A binder for this site on an IclR family transcriptional regulator, from the Acinetobacter calcoaceticus/baumannii complex, faced a problem of mixed chemistry. It had to cover nonpolar side chains spread across a helix and several strands while accommodating the charges and polar loop backbone around them. Burying nonpolar surface is generally favorable, but taking water from a polar group is costly unless a new partner replaces it.

Target sequence: MQAGAKGVRPGWGIRQLSDISSPNISHEIRPFLYSLYEKTKETVDLSTLDDGTVLFLDRFISDQDIRSVPDVGIQYPAYSMANGKSLLSKLSNDDISALYAECILERKTSSTICDFNILIGQIKDIREGGFSYDIEEHAIGSCAIGLPLITNSKMNLAISVVS

Starting minibinder, 78 residues: MDFKKYLKFLVPGLEFLIDVLREHRESGKSFEEALKERFGSEPMRKFLEFLLENPELFEYFKGPNFRRYFREYKRRVQ

A model of the two together, with the target as the first chain:
């Protein structure tokens, strides 16, 4: 029950960084994140799913992104974010349903998808088409493309580009 | 296939998709419409050429939109 509470869990960030920051995955991905950042001039991130929220593992933040990108302690609900929807696409519909059991999908903007059936329909499309997007669903003025990574690791990873 | 090769494949694909997103946002066109208008762009061409050289990747891109664009690309490059 303490898992998923607001704030940083004891040792969680260190454990996750240790698992990802092993030279095999973290070092292999970071140069490609940088290449995307250089080519697009947009914020680029690597993320994983933590109990229905997006956990950022690595980021390159664009000069245009003046608004602070929240650090530790801010929760990013996966249903409203391109990278989050990419991460959800790796789960079964039953597992997604369990993540949001007894939860209302909170409206963040007029564009937020708050209907669970519409969300599941988008997740199905991501499983088939490979990418996700977010048109001001979590914040006005923020749009993103997300893509689930195919890895040999059991880690659920996604890359996104935020414009 | 090599994980580094896979990651190099993603870069032009994501470049292309962010350009499509910008068009969708700025013009009010549907995402699919914006995608069709950018068919044949250099990032899309690089993306499709890489898939032609790595046909095992097709199993990861099974959606009807992807299959349509891939068939169209093959037709144009013979």
């Amino acid at each position: 029950m303490q898992a998923g509470a607001k704030g940083v869990r004891p040792g969680w960030g260190i454990r996750q960084l240790s698992d990802i920051s092993s030279p095999n995955i973290s070092h292999e991905i970071r140069p490609f994140l940088y290449s995307l950042y250089e080519k697009t001039k947009e914020t680029v991130d690597l993320s994983t799913l933590d109990d229905g929220t997006v956990l950022f593992l690595d980021r390159f933040i664009s000069d245009q992104d003046i608004r602070s990108v929240p650090d530790v302690g801010i929760q990013y609900p996966a249903y409203s974010m391109a990278n989050g929807k990419s991460l959800l696409s790796k789960l079964s519909n039953d597992d997604i349903s369990a993540l949001y059991a007894e939860c209302i999908l909170e409206r963040k903007t007029s564009s937020t998808i708050c209907d669970f059936n519409i969300l599941i329909g988008q997740i199905k499309d991501i499983r088939e088409g490979g990418f996700s997007y977010d048109i001001e669903e979590h914040a006005i003025g923020s749009c993103a493309i997300g893509l689930p990574l195919i890895t040999n690791s059991k880690m659920n990873l996604a890359i996104s580009v935020v414009s | 296939m090599d994980f580094k090769k896979y990651l190099k494949f993603l870069v032009p694909g994501l470049e292309f998709l962010i350009d499509v997103l910008r068009e969708h946002r700025e013009s009010g066109k549907s995402f699919e419409e914006a995608l069709k208008e950018r068919f044949g762009s250099e990032p899309m061409r690089k993306f499709l050429e890489f898939l032609l050289e790595n046909p095992e990747l097709f199993e990861y891109f099974k959606g009807p939109n992807f299959r349509r664009y891939f068939r169209e690309y093959k037709r144009r490059v013979q």

None of these binders was made or tested; all structures and outcomes were computed. The binder's first helix supplied most of the starting interface. Each candidate was built from, and compared with, the template, meaning the best design up to that point.

## Candidate 1: K8L, V11Y, G63N

Binder K8 had rested on target F32, V11 on target L36 and K39, and G63 had formed a backbone hydrogen bond with target E128. Following K8L, V11Y and G63N, the target was predicted to be bound less well than by the template. No reliable pose emerged, so contacts could not explain the loss.

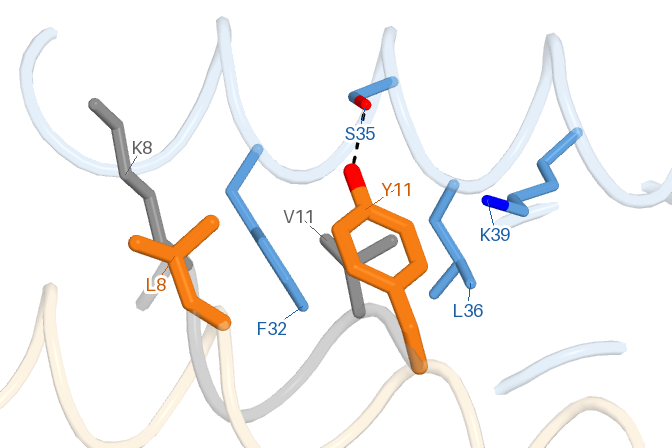
V11Y and K8L are shown near target F32, L36 and K39, with old side chains gray, new ones orange and target residues blue. Here and below, any dashes link polar atoms that lie close in one sampled model; some don't hold up in repeat predictions, and the text doesn't count them.

## Candidate 2: L21Y

Binder L21 had nestled against target I135, C143, A144 and I145, all in strands. With L21Y in place, the modelled binder appeared to underperform the template. Its placement was uncertain, although a larger ring with a polar tip might plausibly have fitted poorly where leucine sat.

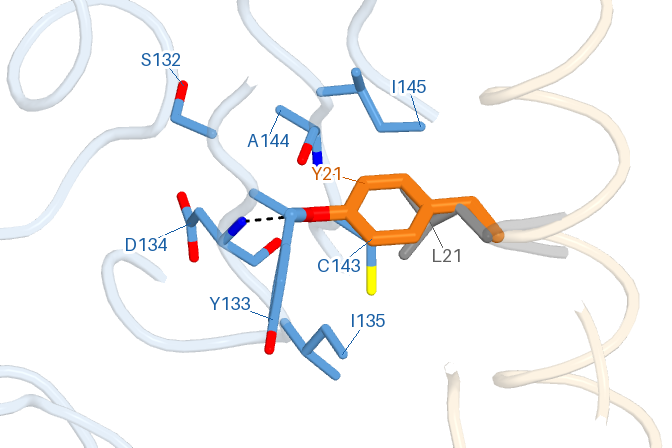
L21Y is shown with target Y133, I135, C143 and I145.

## Candidate 3: K4F, L10I, L14V

Along the first helix, K4 had grazed target F32, L10 had touched target L147, and L14 had bridged target L36 and L147. With K4F, L10I and L14V in place, predicted binding was weaker than the template's.

F4 reached target E28, I10 added target F32, and V14 met target L36, F131 and I145. However, binder Y6 lost its packing and hydrogen bond with target I150, a loss that may have outweighed the additions.

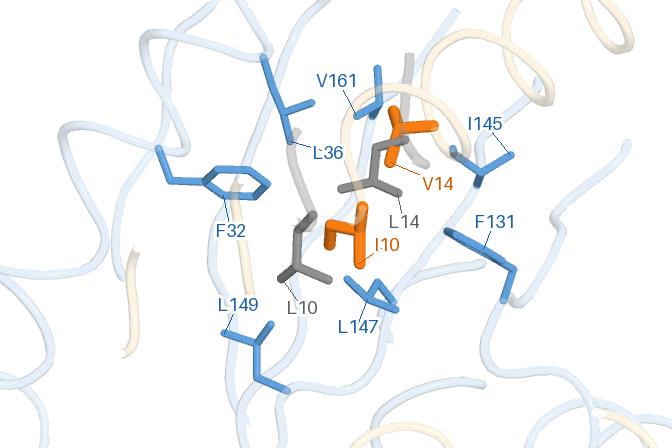
L14V and L10I are shown with target F32, L36, F131, I145 and L147.

## Candidate 4: G13Y

G13, in the binder's first helix, had made no lasting target contact. The prediction for G13Y: a better binder. The tyrosine lay against target L147, and binder I18 gained contact with target I145. The ring probably covered nonpolar surface that glycine, having no side chain, could not reach. This candidate became the template.

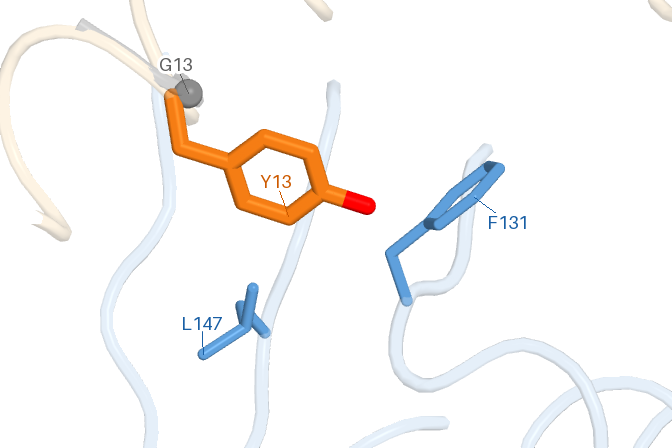
G13Y is shown beside target F131 and L147.

## Candidate 5: V11W

In the new template, V11 touched F32 and L36 on the target's helix. V11W had essentially no effect on predicted binding. Tryptophan kept both partners and added target S35 and K39, but binder L7 and K8 lost target I29 and F32, respectively. Gains and losses perhaps cancelled, and valine was retained.

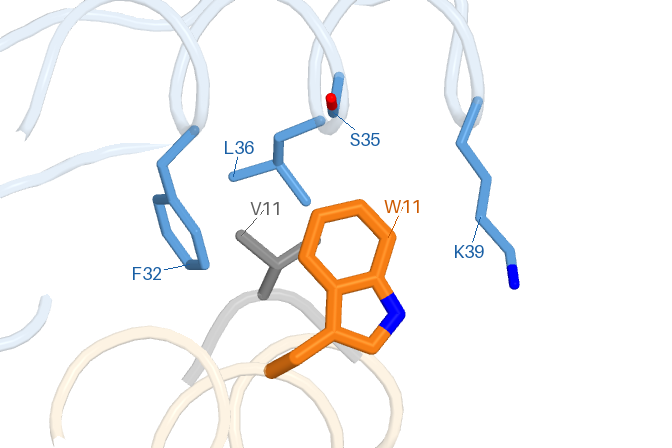
V11W is shown against target F32, S35, L36 and K39.

## Candidate 6: Y13I

Binder Y13 had covered target L147. The computed verdict on Y13I was a loss of binding relative to the template. Isoleucine only brushed that leucine, suggesting that the position needed the reach or flat face of the ring as well as nonpolar character.

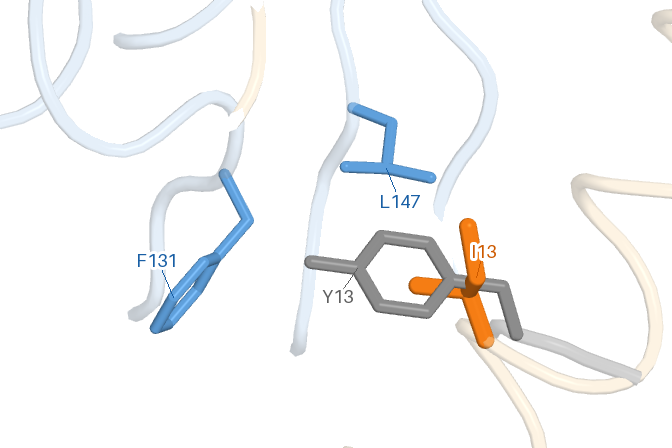
Y13I is shown beside target F131 and L147.

## Candidate 7: K8M, V11Y, I18S

Binder K8 had contacted target F32, V11 target F32 and L36, and I18 target I145, V161 and S163. Following K8M, V11Y and I18S, the target was expected to be bound about as well as by the template.

Y11 spread over target F32, S35, L36 and K39 and hydrogen-bonded to the serine. M8 had no stable partner, and S18 touched only target T40. The tyrosine may have offset the lost packing. The template was kept.

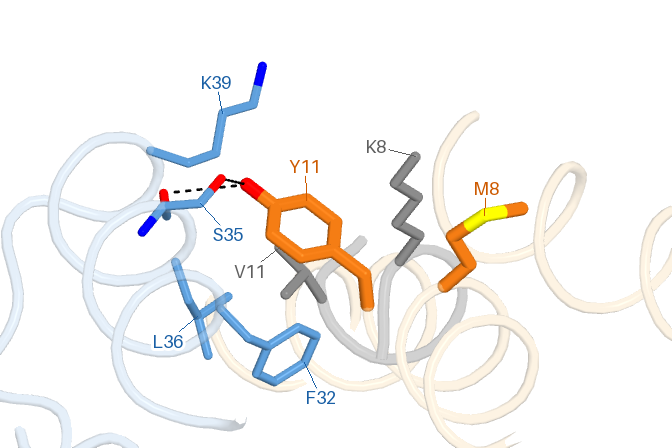
V11Y and K8M are shown with target F32, S35, L36 and K39.

## Candidate 8: Y6H, L10P, L57F

Binder Y6 and L57, in the first and fourth helices, had held target I150, while L10 lay on target L147. With Y6H, L10P and L57F in place, the modelled binder appeared to fall far short of the template.

The pose shifted: H6 hydrogen-bonded to target E28 and I150, F57 met target G129, and P10 made no steady contact. Proline lacks the amide hydrogen that helical bonding requires and may have distorted the helix, though its effect was not isolated.

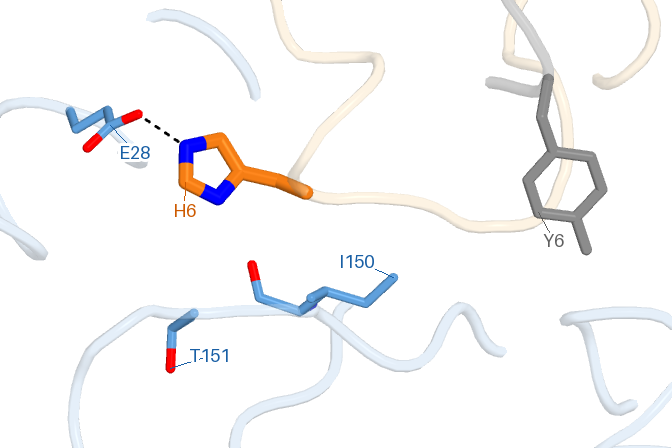
Y6H is shown near target E28, I150 and T151, with the old binder overlaid on the new pose.

## Candidate 9: Y6Q, L7I, I18R

Binder Y6 had hydrogen-bonded to target I150, L7 had touched target I29 and F32, and I18 had faced the target's strands. With Y6Q, L7I and I18R in place, computed binding was weaker than the template's.

The binder moved, with Q6 hydrogen-bonding to the target backbone at P148 and I150, and I7 contacting target F32 and I159. R18 left the strands for the backbone of target T40. The new polar bonds apparently did not repay the disturbed packing.

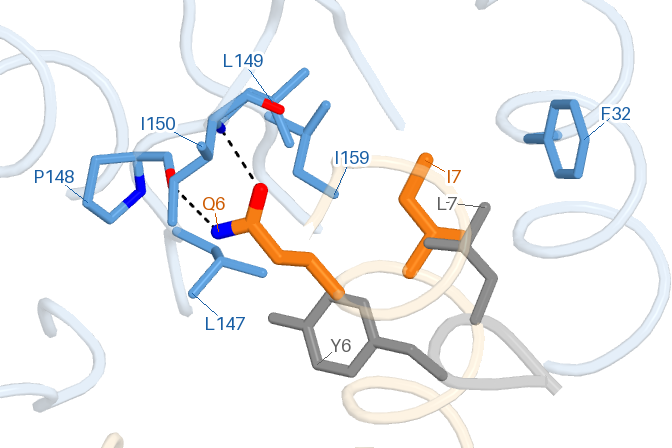
Y6Q and L7I are shown near target F32, P148, I150 and I159, with the old binder overlaid on the new pose.

## Candidate 10: E15Q, L17G, R22K

In the first helix, E15 had touched target K39, and L17 target F131 and I145. R22 had formed a salt bridge with target E42 and a hydrogen bond to target T40. The prediction for E15Q, L17G and R22K: a far better binder.

Q15 contacted target K39 and T40, K22 kept the salt bridge, and G17 scarcely met the target. Binder Y13 gained packing against target F131 and a hydrogen bond to the backbone of target G129. Removing the leucine may have let the tyrosine settle closer, but no change was tried alone. All three entered the template.

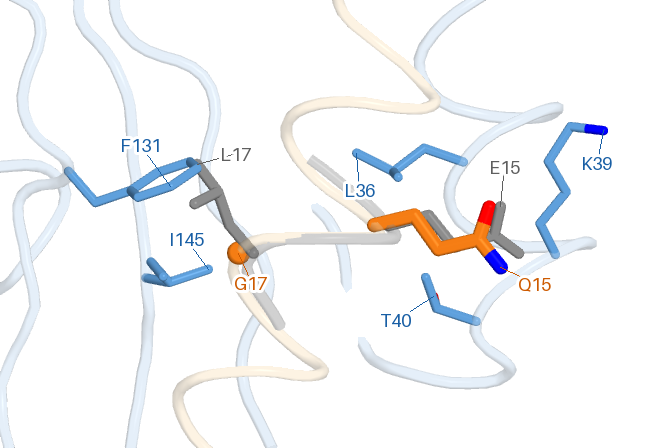
E15Q and L17G are shown with target K39, T40, F131 and I145.

## Candidate 11: G63P

G63, in a binder loop, had shared a backbone hydrogen bond with target E128. G63P greatly weakened predicted binding. Proline rested on target G129 without that bond, and binder L10 lost target L147. Proline's restricted geometry and inability to donate a hydrogen bond probably prevented the backbone pairing.

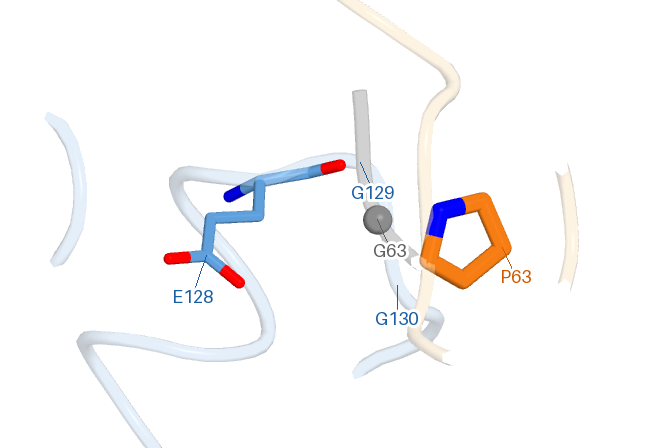
G63P is shown beside target E128, G129 and G130.

## Candidate 12: L10V, K62Q, G63P

Binder L10 had touched target L147, while K62 and G63 paired with the backbone of target E128. The computed verdict on L10V, K62Q and G63P was a large loss. V10 contacted target L147 and L149, and Q62 kept its backbone bond, but P63 only skimmed the target. Given its effect alone, proline was the likeliest cause.

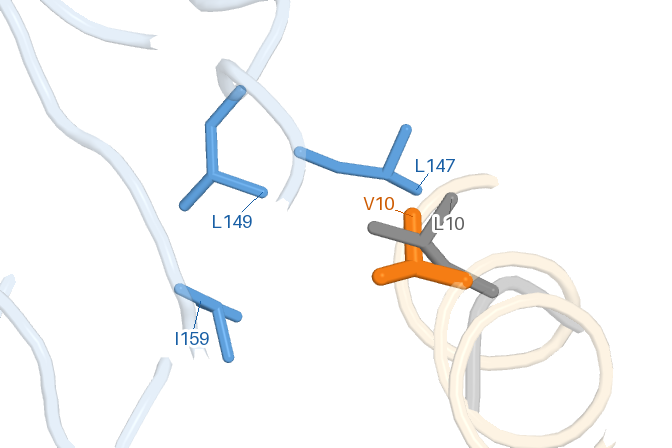
L10V is shown with target L147, L149 and I159.

## Candidate 13: L10W

Binder L10 had sat against L147 on a target strand. Following L10W, the target was predicted to be bound far less well than by the template. Tryptophan lay on target L149 and I159 instead, and binder F3, L7 and V11 lost target I25, I29 and L36, respectively. The bulky ring may have wedged the binder and target helices apart.

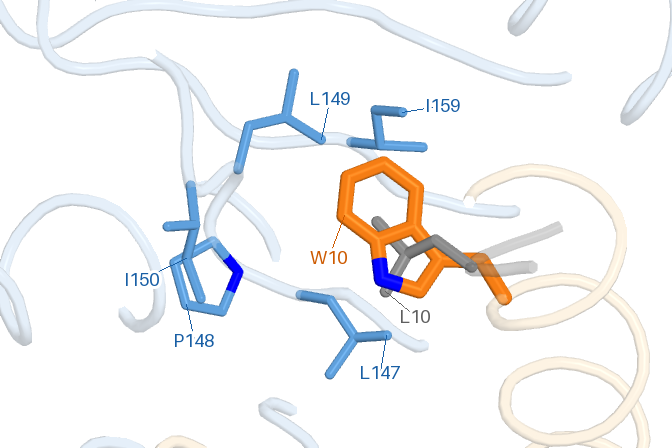
L10W is shown with target L147, L149, I150 and I159.

## Candidate 14: L35E, K62Q, R67K

L35, in the binder's second helix, had touched target F131, and K62 had engaged target E128. R67, in the fifth helix, had no regular partner. With L35E, K62Q and R67K in place, the modelled binder appeared to underperform the template.

Neither E35 nor K67 held a contact, and Q62 kept only its backbone bond. A carboxylate probably suited the aromatic surface poorly, although the lysine's lost packing could also have mattered.

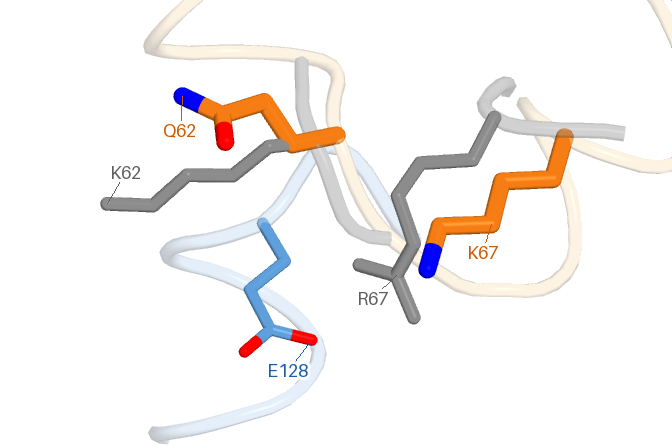
K62Q and R67K are shown with target E128.

## Candidate 15: L10Y, V11W, L57A

Binder L10 had contacted target L147, V11 target F32, L36 and K39, and L57 target I150. With L10Y, V11W and L57A in place, predicted binding was much weaker than the template's.

Y10 touched target L147 and L149 and hydrogen-bonded to target I150, but binder Y6 lost its own bond there. W11 gave up target F32, and A57 lost contact. Since V11W had been neutral in an earlier template, crowding at position 10 or truncation at 57 seemed likelier causes.

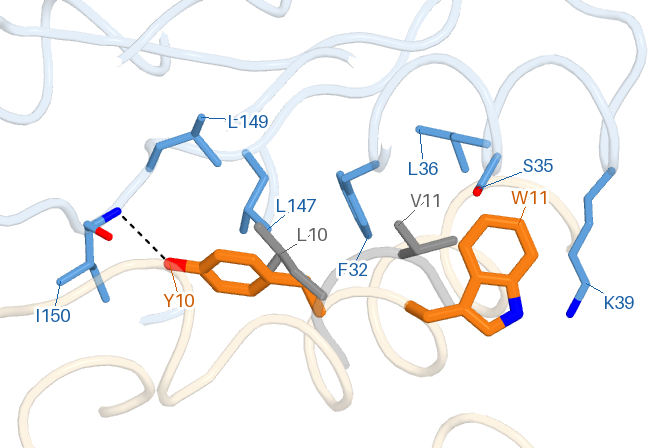
V11W and L10Y are shown with target F32, L36, K39, L147 and I150.

## Candidate 16: F3Y, V11E, L57M

Binder F3 had lain against target I25, I29 and T151, V11 against the target's helix, and L57 against target I150. The prediction for F3Y, V11E and L57M: a worse binder.

Y3 hydrogen-bonded to target E28 but lost target I29. E11 formed a salt bridge with target K39 but lost target L36, and M57 disengaged. Polar bonds, which compete with water, were probably a poor exchange for nonpolar packing.

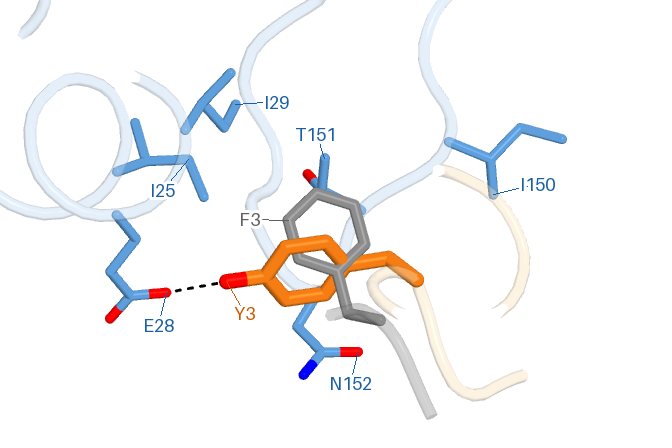
F3Y is shown with target I25, E28, I29, T151 and N152.

## Candidate 17: L7K, R25F, K62R

Binder L7 had fitted among target I29, F32 and L149, R25 had touched target C143, and K62 had paired with target E128. Together, L7K, R25F and K62R sharply weakened predicted binding. No dependable pose was obtained, so the cost of placing lysine's charge among nonpolar residues remained only a possible explanation.

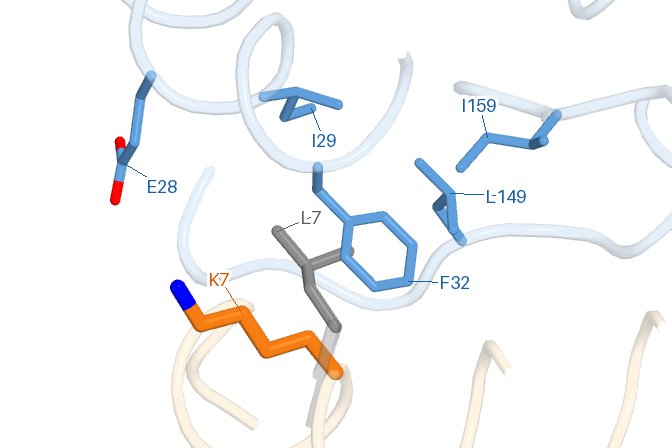
L7K is shown with target I29, F32, L149 and I159.

## The resulting design

The best design was candidate 10, carrying G13Y, E15Q, L17G and R22K. It was predicted to bind far better than the starting design, and its interface was modelled with confidence.

Final sequence: MDFKKYLKFLVPYLQFGIDVLKEHRESGKSFEEALKERFGSEPMRKFLEFLLENPELFEYFKGPNFRRYFREYKRRVQ

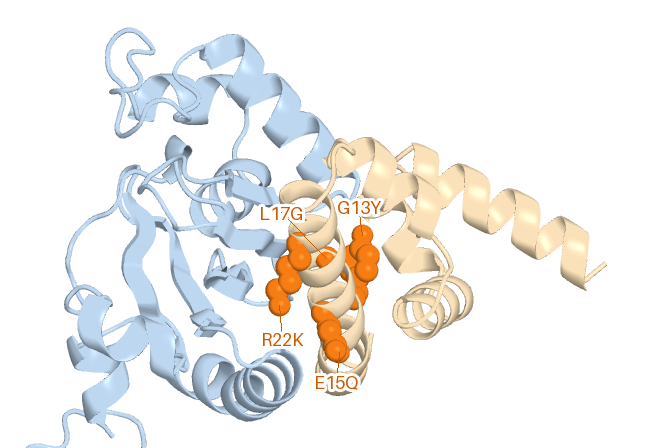
The whole final complex is shown with the target pale blue, the binder pale orange and side chains that differ from the start as orange spheres.

The predictions favored a nonpolar face along the binder's first helix. F3, L7 and V11 covered the target's helix, L10, I18 and L21 covered its strands, and L14 bridged the two. Position 13 did best with tyrosine, which reached target F131 and L147, while Q15, G17 and K22 were favored as a set. Beyond that helix, nonpolar F31 and L35 met target F131, L57 met target I150, and the backbone of K62 and G63 paired with target E128.

Binder position 11 could accommodate aromatic rings, without evident benefit. The predictions argued most directly against tryptophan at 10, proline at 63, isoleucine at 13 and tyrosine at 21. Less certainly, because other changes accompanied them, they disfavored new charges at 7, 11, 18 and 35. Overall, they favored reaching additional target surface while preserving the existing nonpolar packing and backbone bonds.